Biochemist: The target is a DUF4224 domain-containing protein from Pseudomonadaceae.

Target sequence: MMLLTPEEVADLTGYRKHSAQIRWLDAQQIPYLVGGDGRAKVLRAPLIERLGGSYAQLSTEQEPQLRLDRVQPSKR

Starting nanobody, numbered sequentially like the target: EVQLVESGGGVVQPGGSLRLSCVASRIPVSRLIVAWYRQTPGNQRDWLATIAGSGFKLYADSVKGRFTVSRDNAKNTVYLQMNSLRPEDTALYYCRDVLRDYWGQGTLVTVSS

Predicted structure:
Amino acid sequence: MMLLTPEEVADLTGYRKHSAQIRWLDAQQIPYLVGGDGRAKVLRAPLIERLGGSYAQLSTEQEPQLRLDRVQPSKR
Amino acid sequence: EVQLVESGGGVVQPGGSLRLSCVASRIPVSRLIVAWYRQTPGNQRDWLATIAGSGFKLYADSVKGRFTVSRDNAKNTVYLQMNSLRPEDTALYYCRDVLRDYWGQGTLVTVSS
């Protein structure tokens, strides 16, 4: 899944209020977009890079070299 | 200035478990983004797991389900619990303060029969 779920954003930031989530993301310099509903939309790949990870390692596992059978996160 | 010290490395048999510690000084771990990496000879460091100050956790797919990162704020320590260890997990393990780009000196894990 390309975007974090609302639950993941709340878990990431530690806040339930959208404005507080946005302030936290700004302070950590994590890229996000604000949707028309006022909610932060956080892309998984830039988040992984900002958190010290490597999206290329996950992209390699999601891309053609390995298994491409990734299921979507949680609730189908 | 933050200081990070890893410990808990050692020799373990395949299938075994080991718990690494990363003790932080001068800054509460609740304010850090701490990531674990490992490095094998001749290779670049591989990212394994991250725990953010909020408690949010993220794992590389290669270790998801076997490794767990956690934090004890009272001891100012981040842990990496490693289960079902394999010889390919043999490496020098580092913790890193991601925002400040500070690294510990590393702790060696050897998985061997």
């Amino acid at each position: 899944m390309m975007l974090l779920t609302p639950e993941e954003v709340a878990d990431l930031t530690g806040y339930r209020k959208h404005s507080a989530q946005i302030r936290w993301l700004d302070a950590q310099q994590i890229p996000y977009l604000v949707g028309g509903d006022g909610r932060a939309k956080v892309l998984r790949a830039p988040l992984i890079e900002r958190l010290g990870g490597s999206y290329a390692q996950l992209s390699t596992e999601q891309e053609p070299q390995l298994r491409l059978d990734r299921v979507q996160p949680s609730k189908r | 200035e933050v200081q990070l010290v890893e410990s808990g490395g050692g020799v373990v048999q395949p299938g075994g478990s080991l718990r690494l510690s990363c003790v932080a000084s001068r800054i509460p771990v609740s304010r850090l983004i701490v990531a674990w990496y490992r490095q094998t000879p001749g290779n670049q460091r591989d990212w394994l797991a991250t725990i953010a100050g909020s408690g949010f956790k993220l794992y590389a797919d290669s270790v998801k389900g076997r490794f767990t990162v956690s934090r004890d704020n009272a001891k100012n320590t981040v842990y990496l619990q490693m289960n079902s260890l394999r010889p390919e997990d043999t490496a020098l393990y580092y913790c890193r303060d991601v925002l400040r780009d500070y690294w510990g000196q590393g702790t060696l894990v050897t998985v061997s029969s």

Structural biologist: Every structure and every effect on binding discussed here is computed, not measured.

Biochemist: What does the nanobody edit Asp101Asn do?

Structural biologist: It is predicted to stabilize the complex, so this variant becomes the template. The edit removes a negative charge from CDR3, but neither residue keeps a steady contact with the target. The pose shifts, and the binder's Ser54 now rests against target Thr13. The contacts at position 101 don't explain the gain.

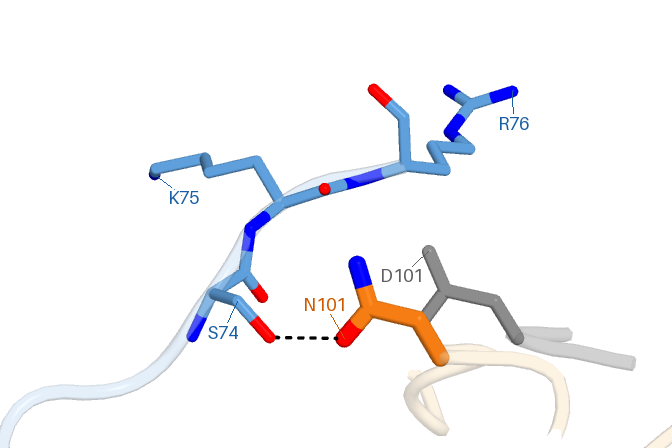
Asp101Asn near target Ser74, Lys75 and Arg76, with the old side chain gray, the new one orange and target residues blue. Dashes in these pictures mark polar contacts in a single prediction; the text goes by what most predictions agree on, which may be fewer bonds.

Biochemist: How does Ile33Trp in CDR1 fare?

Structural biologist: It is a far poorer predicted binder and is dropped. Ile33 packs against target Gln28 and Leu51, whereas the tryptophan variant cannot be placed reliably on the target. The larger ring may be hard to accommodate in this particular template.

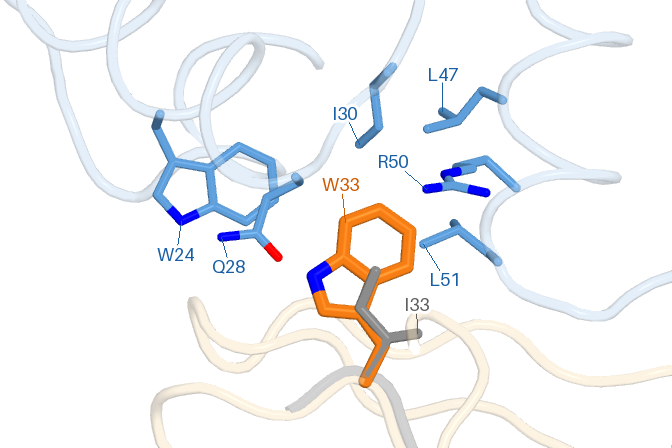
Ile33Trp laid onto the template's pose, near target Trp24, Gln28, Arg50 and Leu51.

Biochemist: What about Tyr59Leu with Arg96His?

Structural biologist: The pair is predicted to destabilize the complex severely, so the template stays. Tyr59 in CDR2 has no lasting target contact, and Arg96 in CDR3 only grazes target Gly52, yet the variant has no dependable pose. Either residue might support the nanobody's own structure, but the contacts offer little explanation.

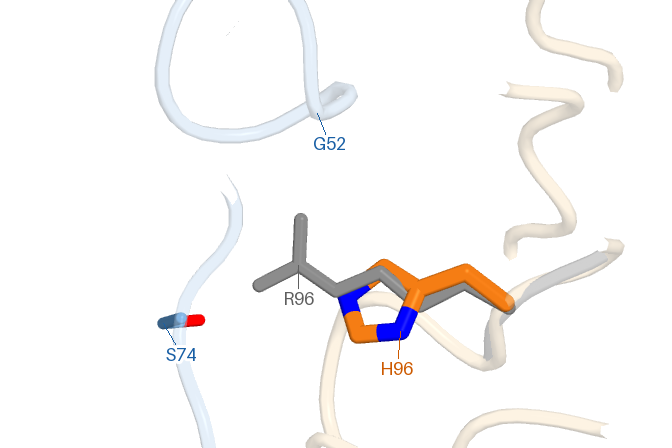
Arg96His laid onto the template's pose, near target Gly52 and Ser74.

Biochemist: And Leu99Phe with Asn101Asp, both in CDR3?

Structural biologist: That makes a much poorer predicted binder, and neither edit is kept. Leu99 lies against target Gln28, Asn101 has no steady partner, and the variant yields no trustworthy pose. It differs from the starting design only by Phe99, which suggests that the aromatic ring adds to the cost of restoring aspartate.

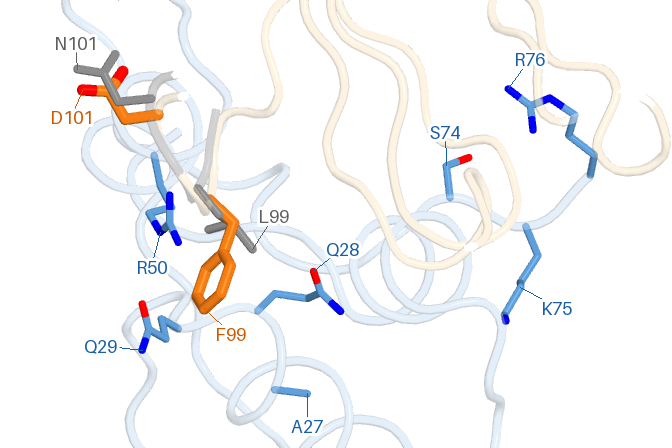
Leu99Phe and Asn101Asp, with target Ala27 to Gln29, Arg50 and Ser74 to Arg76.

Biochemist: What comes of Ser54Thr with Leu58Ile in CDR2?

Structural biologist: The variant is a poorer predicted binder and is set aside. Ser54 hydrogen-bonds to the backbone of target Leu12 and touches Thr13. Thr54 bonds to target Asp11 instead, including a link between their backbones. Position 58 meets target Ile48 either way.

In the shifted pose, the binder's Tyr37 adds packing on target Gly52, and its Phe56 reaches target Leu4 and Glu8. Extra contacts evidently don't guarantee improvement, though neither edit can be blamed alone.

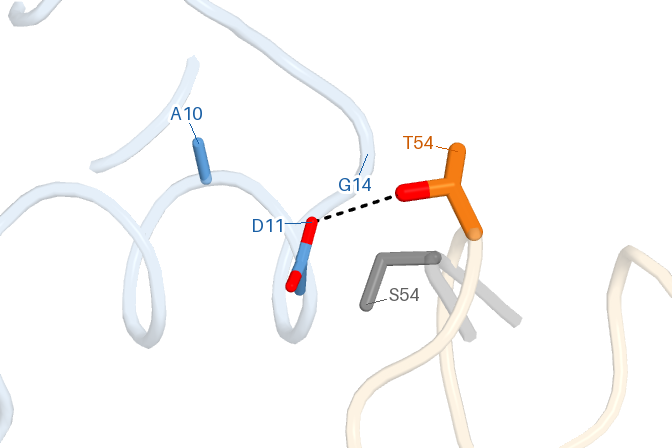
Ser54Thr with the old binder laid onto the new pose, near target Ala10, Asp11 and Gly14.

Biochemist: Suppose those positions take Ser54Gly and Leu58Val.

Structural biologist: Predicted binding is about the same, and the template stands. Gly54 gives up the serine's contacts but forms a backbone-to-backbone hydrogen bond with target Asp11, which needs no side chain. Val58 still meets target Ile48.

As the pose moves, the binder's Trp47 gains target Ile48 and its Phe56 gains Leu4 and Glu8, while its Val98 loses target Gly52. The gains and losses may roughly cancel.

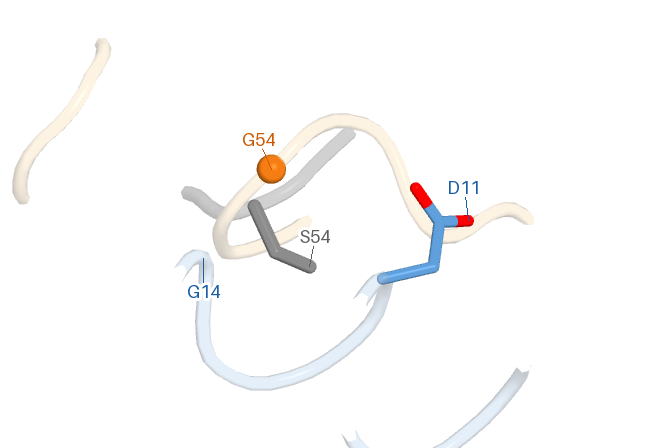
Ser54Gly with the old binder laid onto the new pose, near target Asp11 and Gly14.

Biochemist: What is the effect of Ala52Val in CDR2?

Structural biologist: A better predicted binder results, and it becomes the template. Ala52 touches only target Trp24, while valine reaches both Trp24 and Leu51. Its two extra methyl groups plausibly fill space between these hydrophobic side chains. The pose adjusts, and the binder's Ser54 loses its packing on target Thr13.

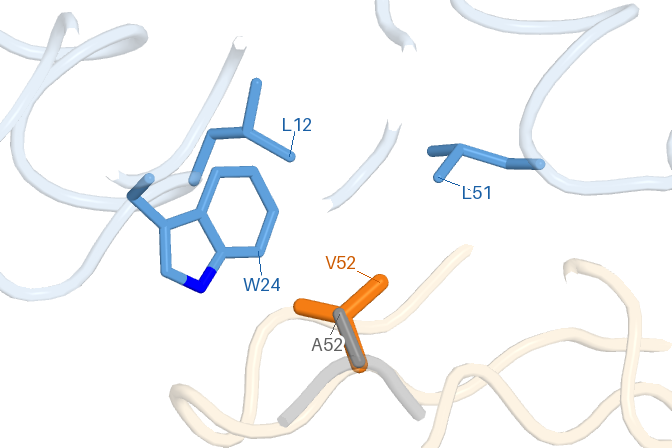
Ala52Val among target Leu12, Trp24 and Leu51.

Biochemist: How about Leu58Trp?

Structural biologist: It is predicted to destabilize the complex greatly and is not carried forward. The binder's Leu58 sits against target Ile48 and the target's own Leu58. With tryptophan, no convincing pose emerges. A broad, rigid ring probably fits badly where a smaller aliphatic chain lay.

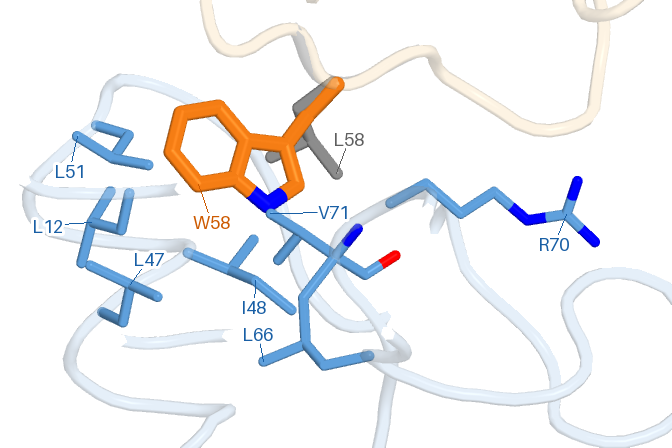
Leu58Trp laid onto the template's pose, near target Leu47, Ile48 and Leu51.

Biochemist: And Leu58Ile together with Leu99Lys?

Structural biologist: Together they are predicted to stabilize the complex, and both enter the template. Ile58 keeps target Ile48 and exchanges target Leu58 for Leu51. Leu99 packed against target Gln28 and Gln29, whereas Lys99 hydrogen-bonds to the backbone of target Ala27.

Lysine may suit that polar edge better, but this variant cannot divide the credit. Leu58Ile also appeared in a poorer predicted binder, alongside Ser54Thr.

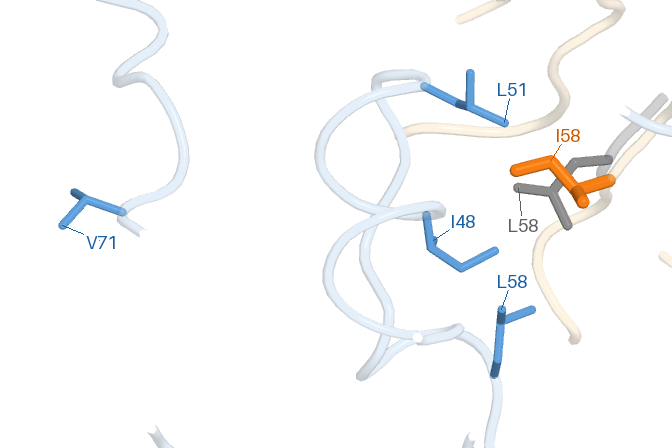
Leu58Ile with target Ile48, Leu51, Leu58 and Val71.

Biochemist: What happens with Val52Leu?

Structural biologist: The variant is a far poorer predicted binder, so valine stays. Leucine touches the same target residues, Trp24 and Leu51, but the pose shifts and the binder's Ile58 loses target Leu51. I infer a snug space that valine fills better than alanine, and where the longer leucine displaces its neighbours.

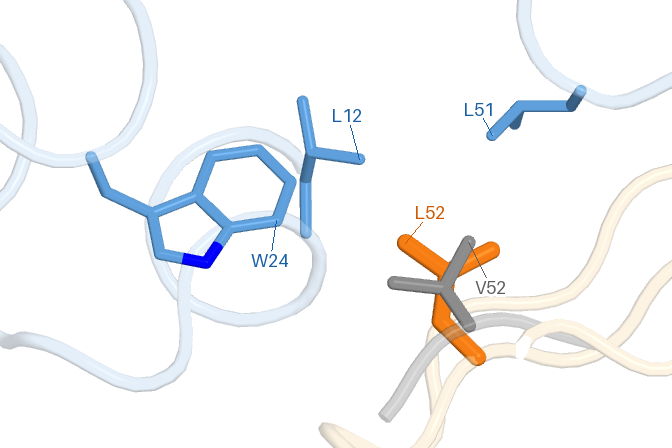
Val52Leu among target Leu12, Trp24 and Leu51.

Biochemist: Where do Ala35Asp and Ile58Phe lead?

Structural biologist: They are predicted to destabilize the complex badly, and both are discarded. Ala35 in CDR1 just brushes target Leu51, while Ile58 packs against target Ile48 and Leu51. The variant has no reliable placement. A charge beside a hydrophobic patch could be costly, as could another aromatic ring at 58, but the effects aren't separated.

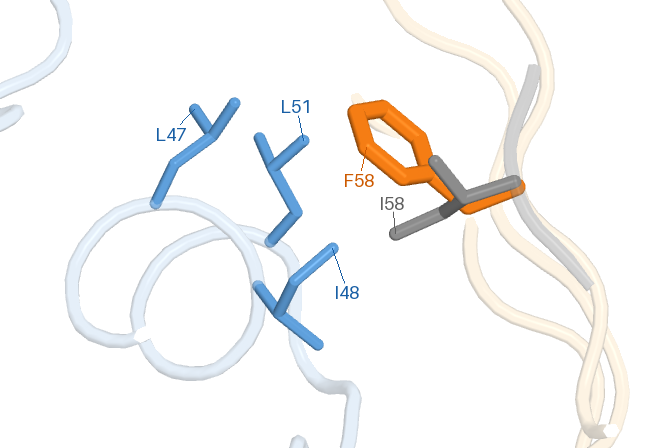
Ile58Phe laid onto the template's pose, near target Leu47, Ile48 and Leu51.

Biochemist: What about Arg31Lys with Ile33Trp in CDR1?

Structural biologist: This is a better predicted binder, and it takes over as the template. Position 31 has no steady target contact with either residue. Ile33 touches only target Leu51 here, while Trp33 spreads across Trp24, Gln28, Arg50 and Leu51.

The pose shifts too. The binder's Trp47 leaves target Gln57 and Leu58, losing a backbone hydrogen bond, and picks up Ile48. Its Phe56 gains target Leu47.

Biochemist: Why does that differ from Ile33Trp earlier?

Structural biologist: The template has since acquired Val52, Ile58 and Lys99, and Lys31 arrives with the tryptophan. Any of them might allow a pose with room for the ring. Its broad packing looks useful, but apparently depends on the surrounding sequence.

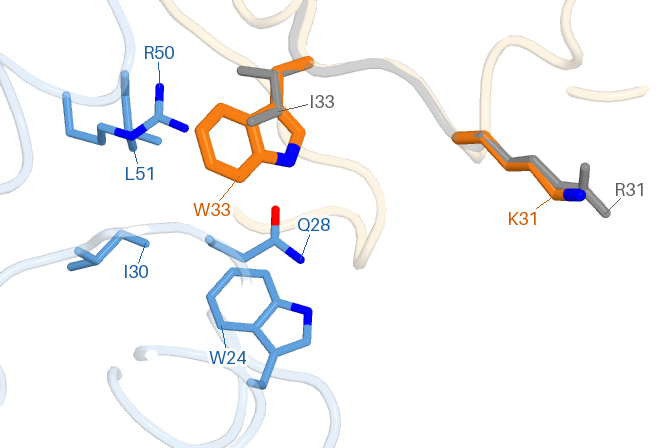
Ile33Trp and Arg31Lys with the old binder laid onto the new pose, near target Trp24, Gln28, Arg50 and Leu51.

Biochemist: How does Phe56Val in CDR2 turn out?

Structural biologist: It is a much poorer predicted binder and is not kept. Phe56 lies against target Glu8, Asp11, Leu12 and Leu47, bridging two helices. With valine there is no credible pose, presumably because so short a side chain cannot span that surface.

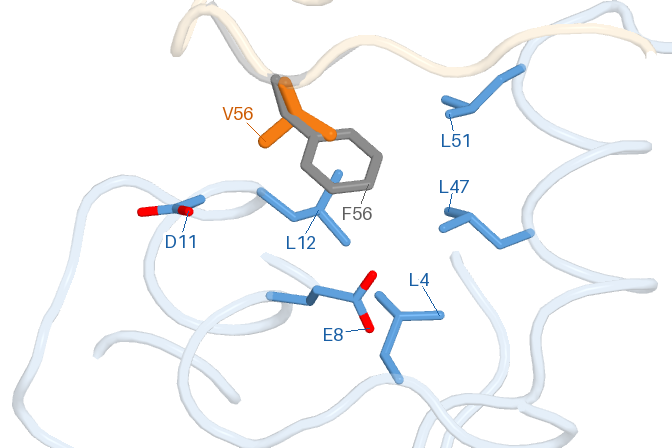
Phe56Val laid onto the template's pose, near target Glu8, Asp11, Leu12 and Leu47.

Biochemist: And Phe56Leu?

Structural biologist: Leucine is also predicted to destabilize the complex heavily, so phenylalanine remains. In a shifted pose, Leu56 holds on to target Asp11 and Leu12 but loses Glu8 and Leu47. Hydrophobicity alone seems insufficient without the ring's reach and flat shape.

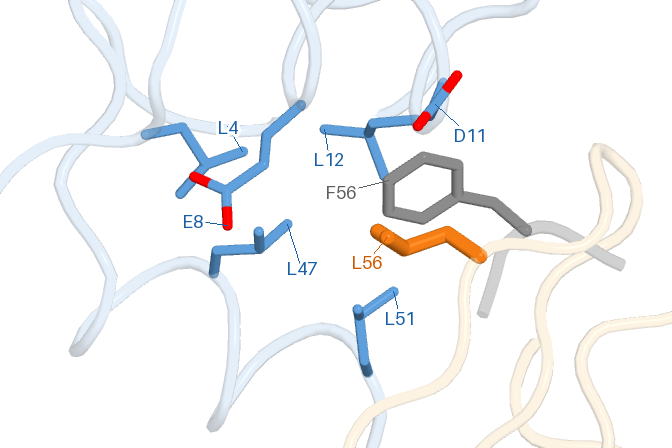
Phe56Leu with target Glu8, Asp11, Leu12 and Leu47.

Biochemist: What does Thr50Ile in CDR2 do?

Structural biologist: It gives a far poorer predicted binder, and the template is unchanged. Thr50 both packs against target Leu51 and hydrogen-bonds to its backbone. Isoleucine keeps the packing but loses the bond, and the pose moves. The threonine hydroxyl probably satisfies a backbone group that a hydrocarbon would cover without pairing.

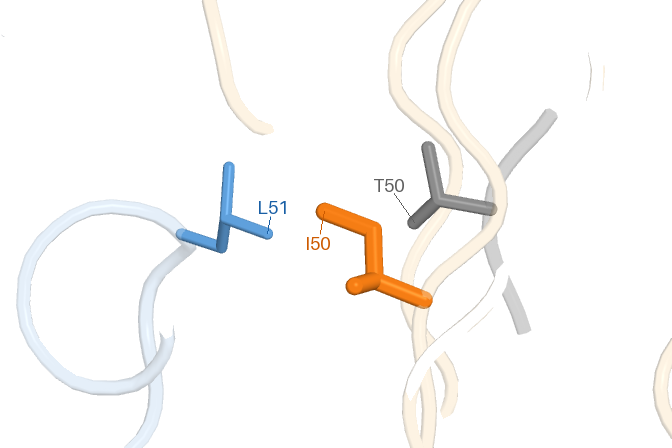
Thr50Ile beside target Leu51.

Biochemist: What follows from Lys99Leu?

Structural biologist: That reversal is predicted to destabilize the complex, so lysine stays. In this template Lys99 only skims target Gln28, and Leu99 similarly grazes target Arg50. The pose shifts, with the binder's Trp33 gaining target Ile30. This isolates a preference for lysine over leucine, although such faint contacts don't explain it.

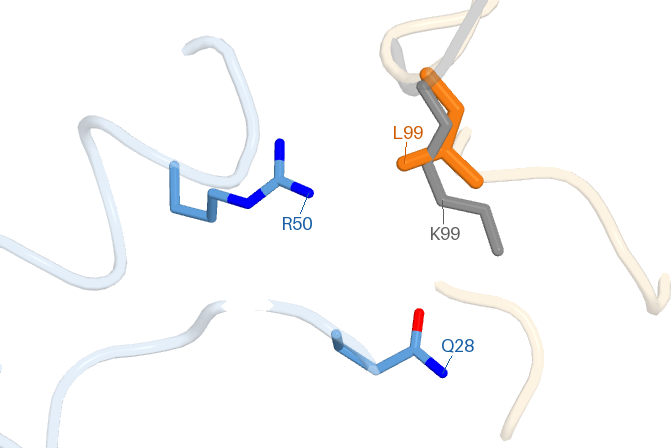
Lys99Leu near target Gln28 and Arg50.

Biochemist: How do Ser54Ala and Phe56Trp fare together?

Structural biologist: The result is a poorer predicted binder, and neither is adopted. Ser54 hydrogen-bonds to the backbones of target Asp11 and Leu12, while Ala54 has only a backbone-to-backbone bond with Leu12. Trp56 keeps the phenylalanine's partners and adds target Leu4 and Leu51.

The pose changes, bringing the binder's Trp47 and Asp61 to target Gln57. However, Trp47 loses target Ile48, and the binder's Trp33 loses target Trp24 and Gln28. The larger ring may gain locally at a cost elsewhere, or the missing hydroxyl may be responsible.

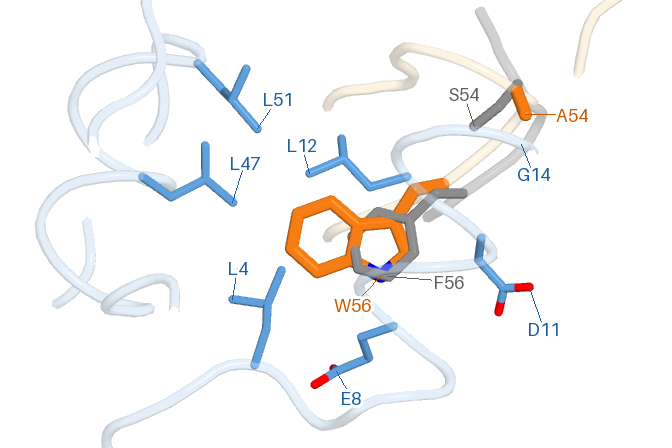
Phe56Trp and Ser54Ala near target Leu4, Asp11, Leu12, Leu47 and Leu51.

Biochemist: What about Thr50Tyr with Tyr102Thr?

Structural biologist: The pair is predicted to destabilize the complex sharply and is dropped. Thr50 has its hydrogen bond and packing with target Leu51, while Tyr102 in CDR3 has no steady target contact. The variant finds no reliable pose. Tyrosine at 50 would hold its hydroxyl much farther out than threonine does, a plausible problem, though the edit at 102 may contribute.

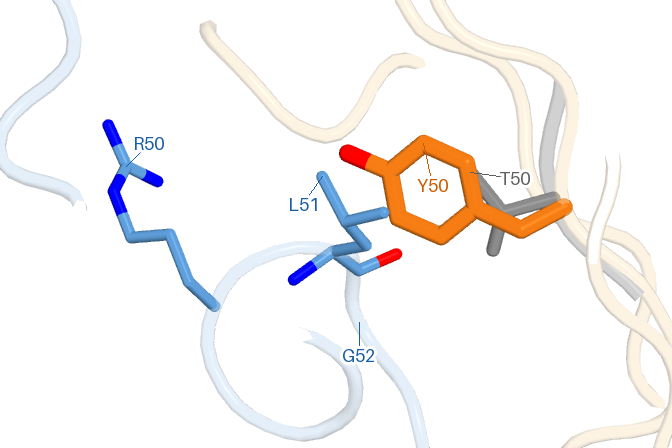
Thr50Tyr laid onto the template's pose, near target Arg50, Leu51 and Gly52.

Biochemist: Which design comes out best overall?

Structural biologist: The template carrying Arg31Lys, Ile33Trp, Ala52Val, Leu58Ile, Leu99Lys and Asp101Asn. It is a far better predicted binder than the starting design, although confidence in its modelled interface is only moderate.

Final sequence: EVQLVESGGGVVQPGGSLRLSCVASRIPVSKLWVAWYRQTPGNQRDWLATIVGSGFKIYADSVKGRFTVSRDNAKNTVYLQMNSLRPEDTALYYCRDVKRNYWGQGTLVTVSS

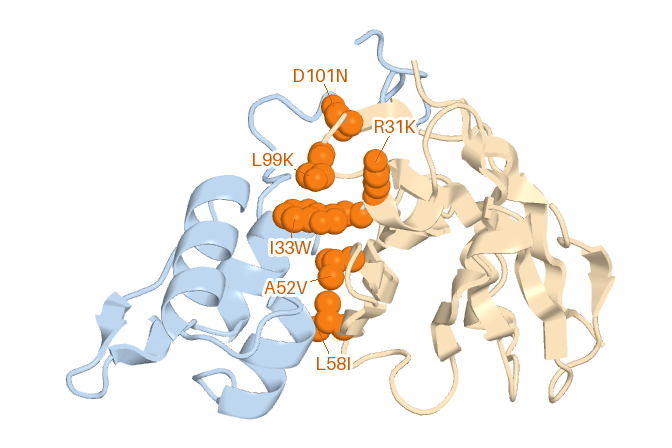
The whole final complex, with the target pale blue, the binder pale orange and side chains that differ from the start as orange spheres.

Biochemist: So what does this target want from a binder?

Structural biologist: The predictions favor close hydrophobic packing around target Leu51, which the binder's Trp33, Thr50, Val52 and Val98 all touch. Position 52 does best with valine. Tryptophan at 33 extends the packing to target Trp24, Gln28 and Arg50, but is favored only in the later sequence context.

On the binder, phenylalanine is preferred at 56 to bridge target Leu12 and Leu47, with a modest aliphatic side chain at 58 against target Ile48. Framework Trp47 covers target Ile48, Gly52 and Gly53.

Hydrogen bonds to the target's backbone complete the interface: binder Thr50 to Leu51, framework Tyr37 to Gly52, and Ser54 to Asp11 and Leu12. Position 50 appears to need a small hydroxyl-bearing residue, while 54 can accept glycine, at least alongside Val58. In CDR3, Lys99 and Asn101 are favored despite little direct contact.

The predictions argue against shrinking the binder's Phe56, lengthening Val52 to leucine or replacing Thr50 with isoleucine. They also discourage tryptophan at 58 and, less certainly, phenylalanine at 58 or 99 and a charge at 35.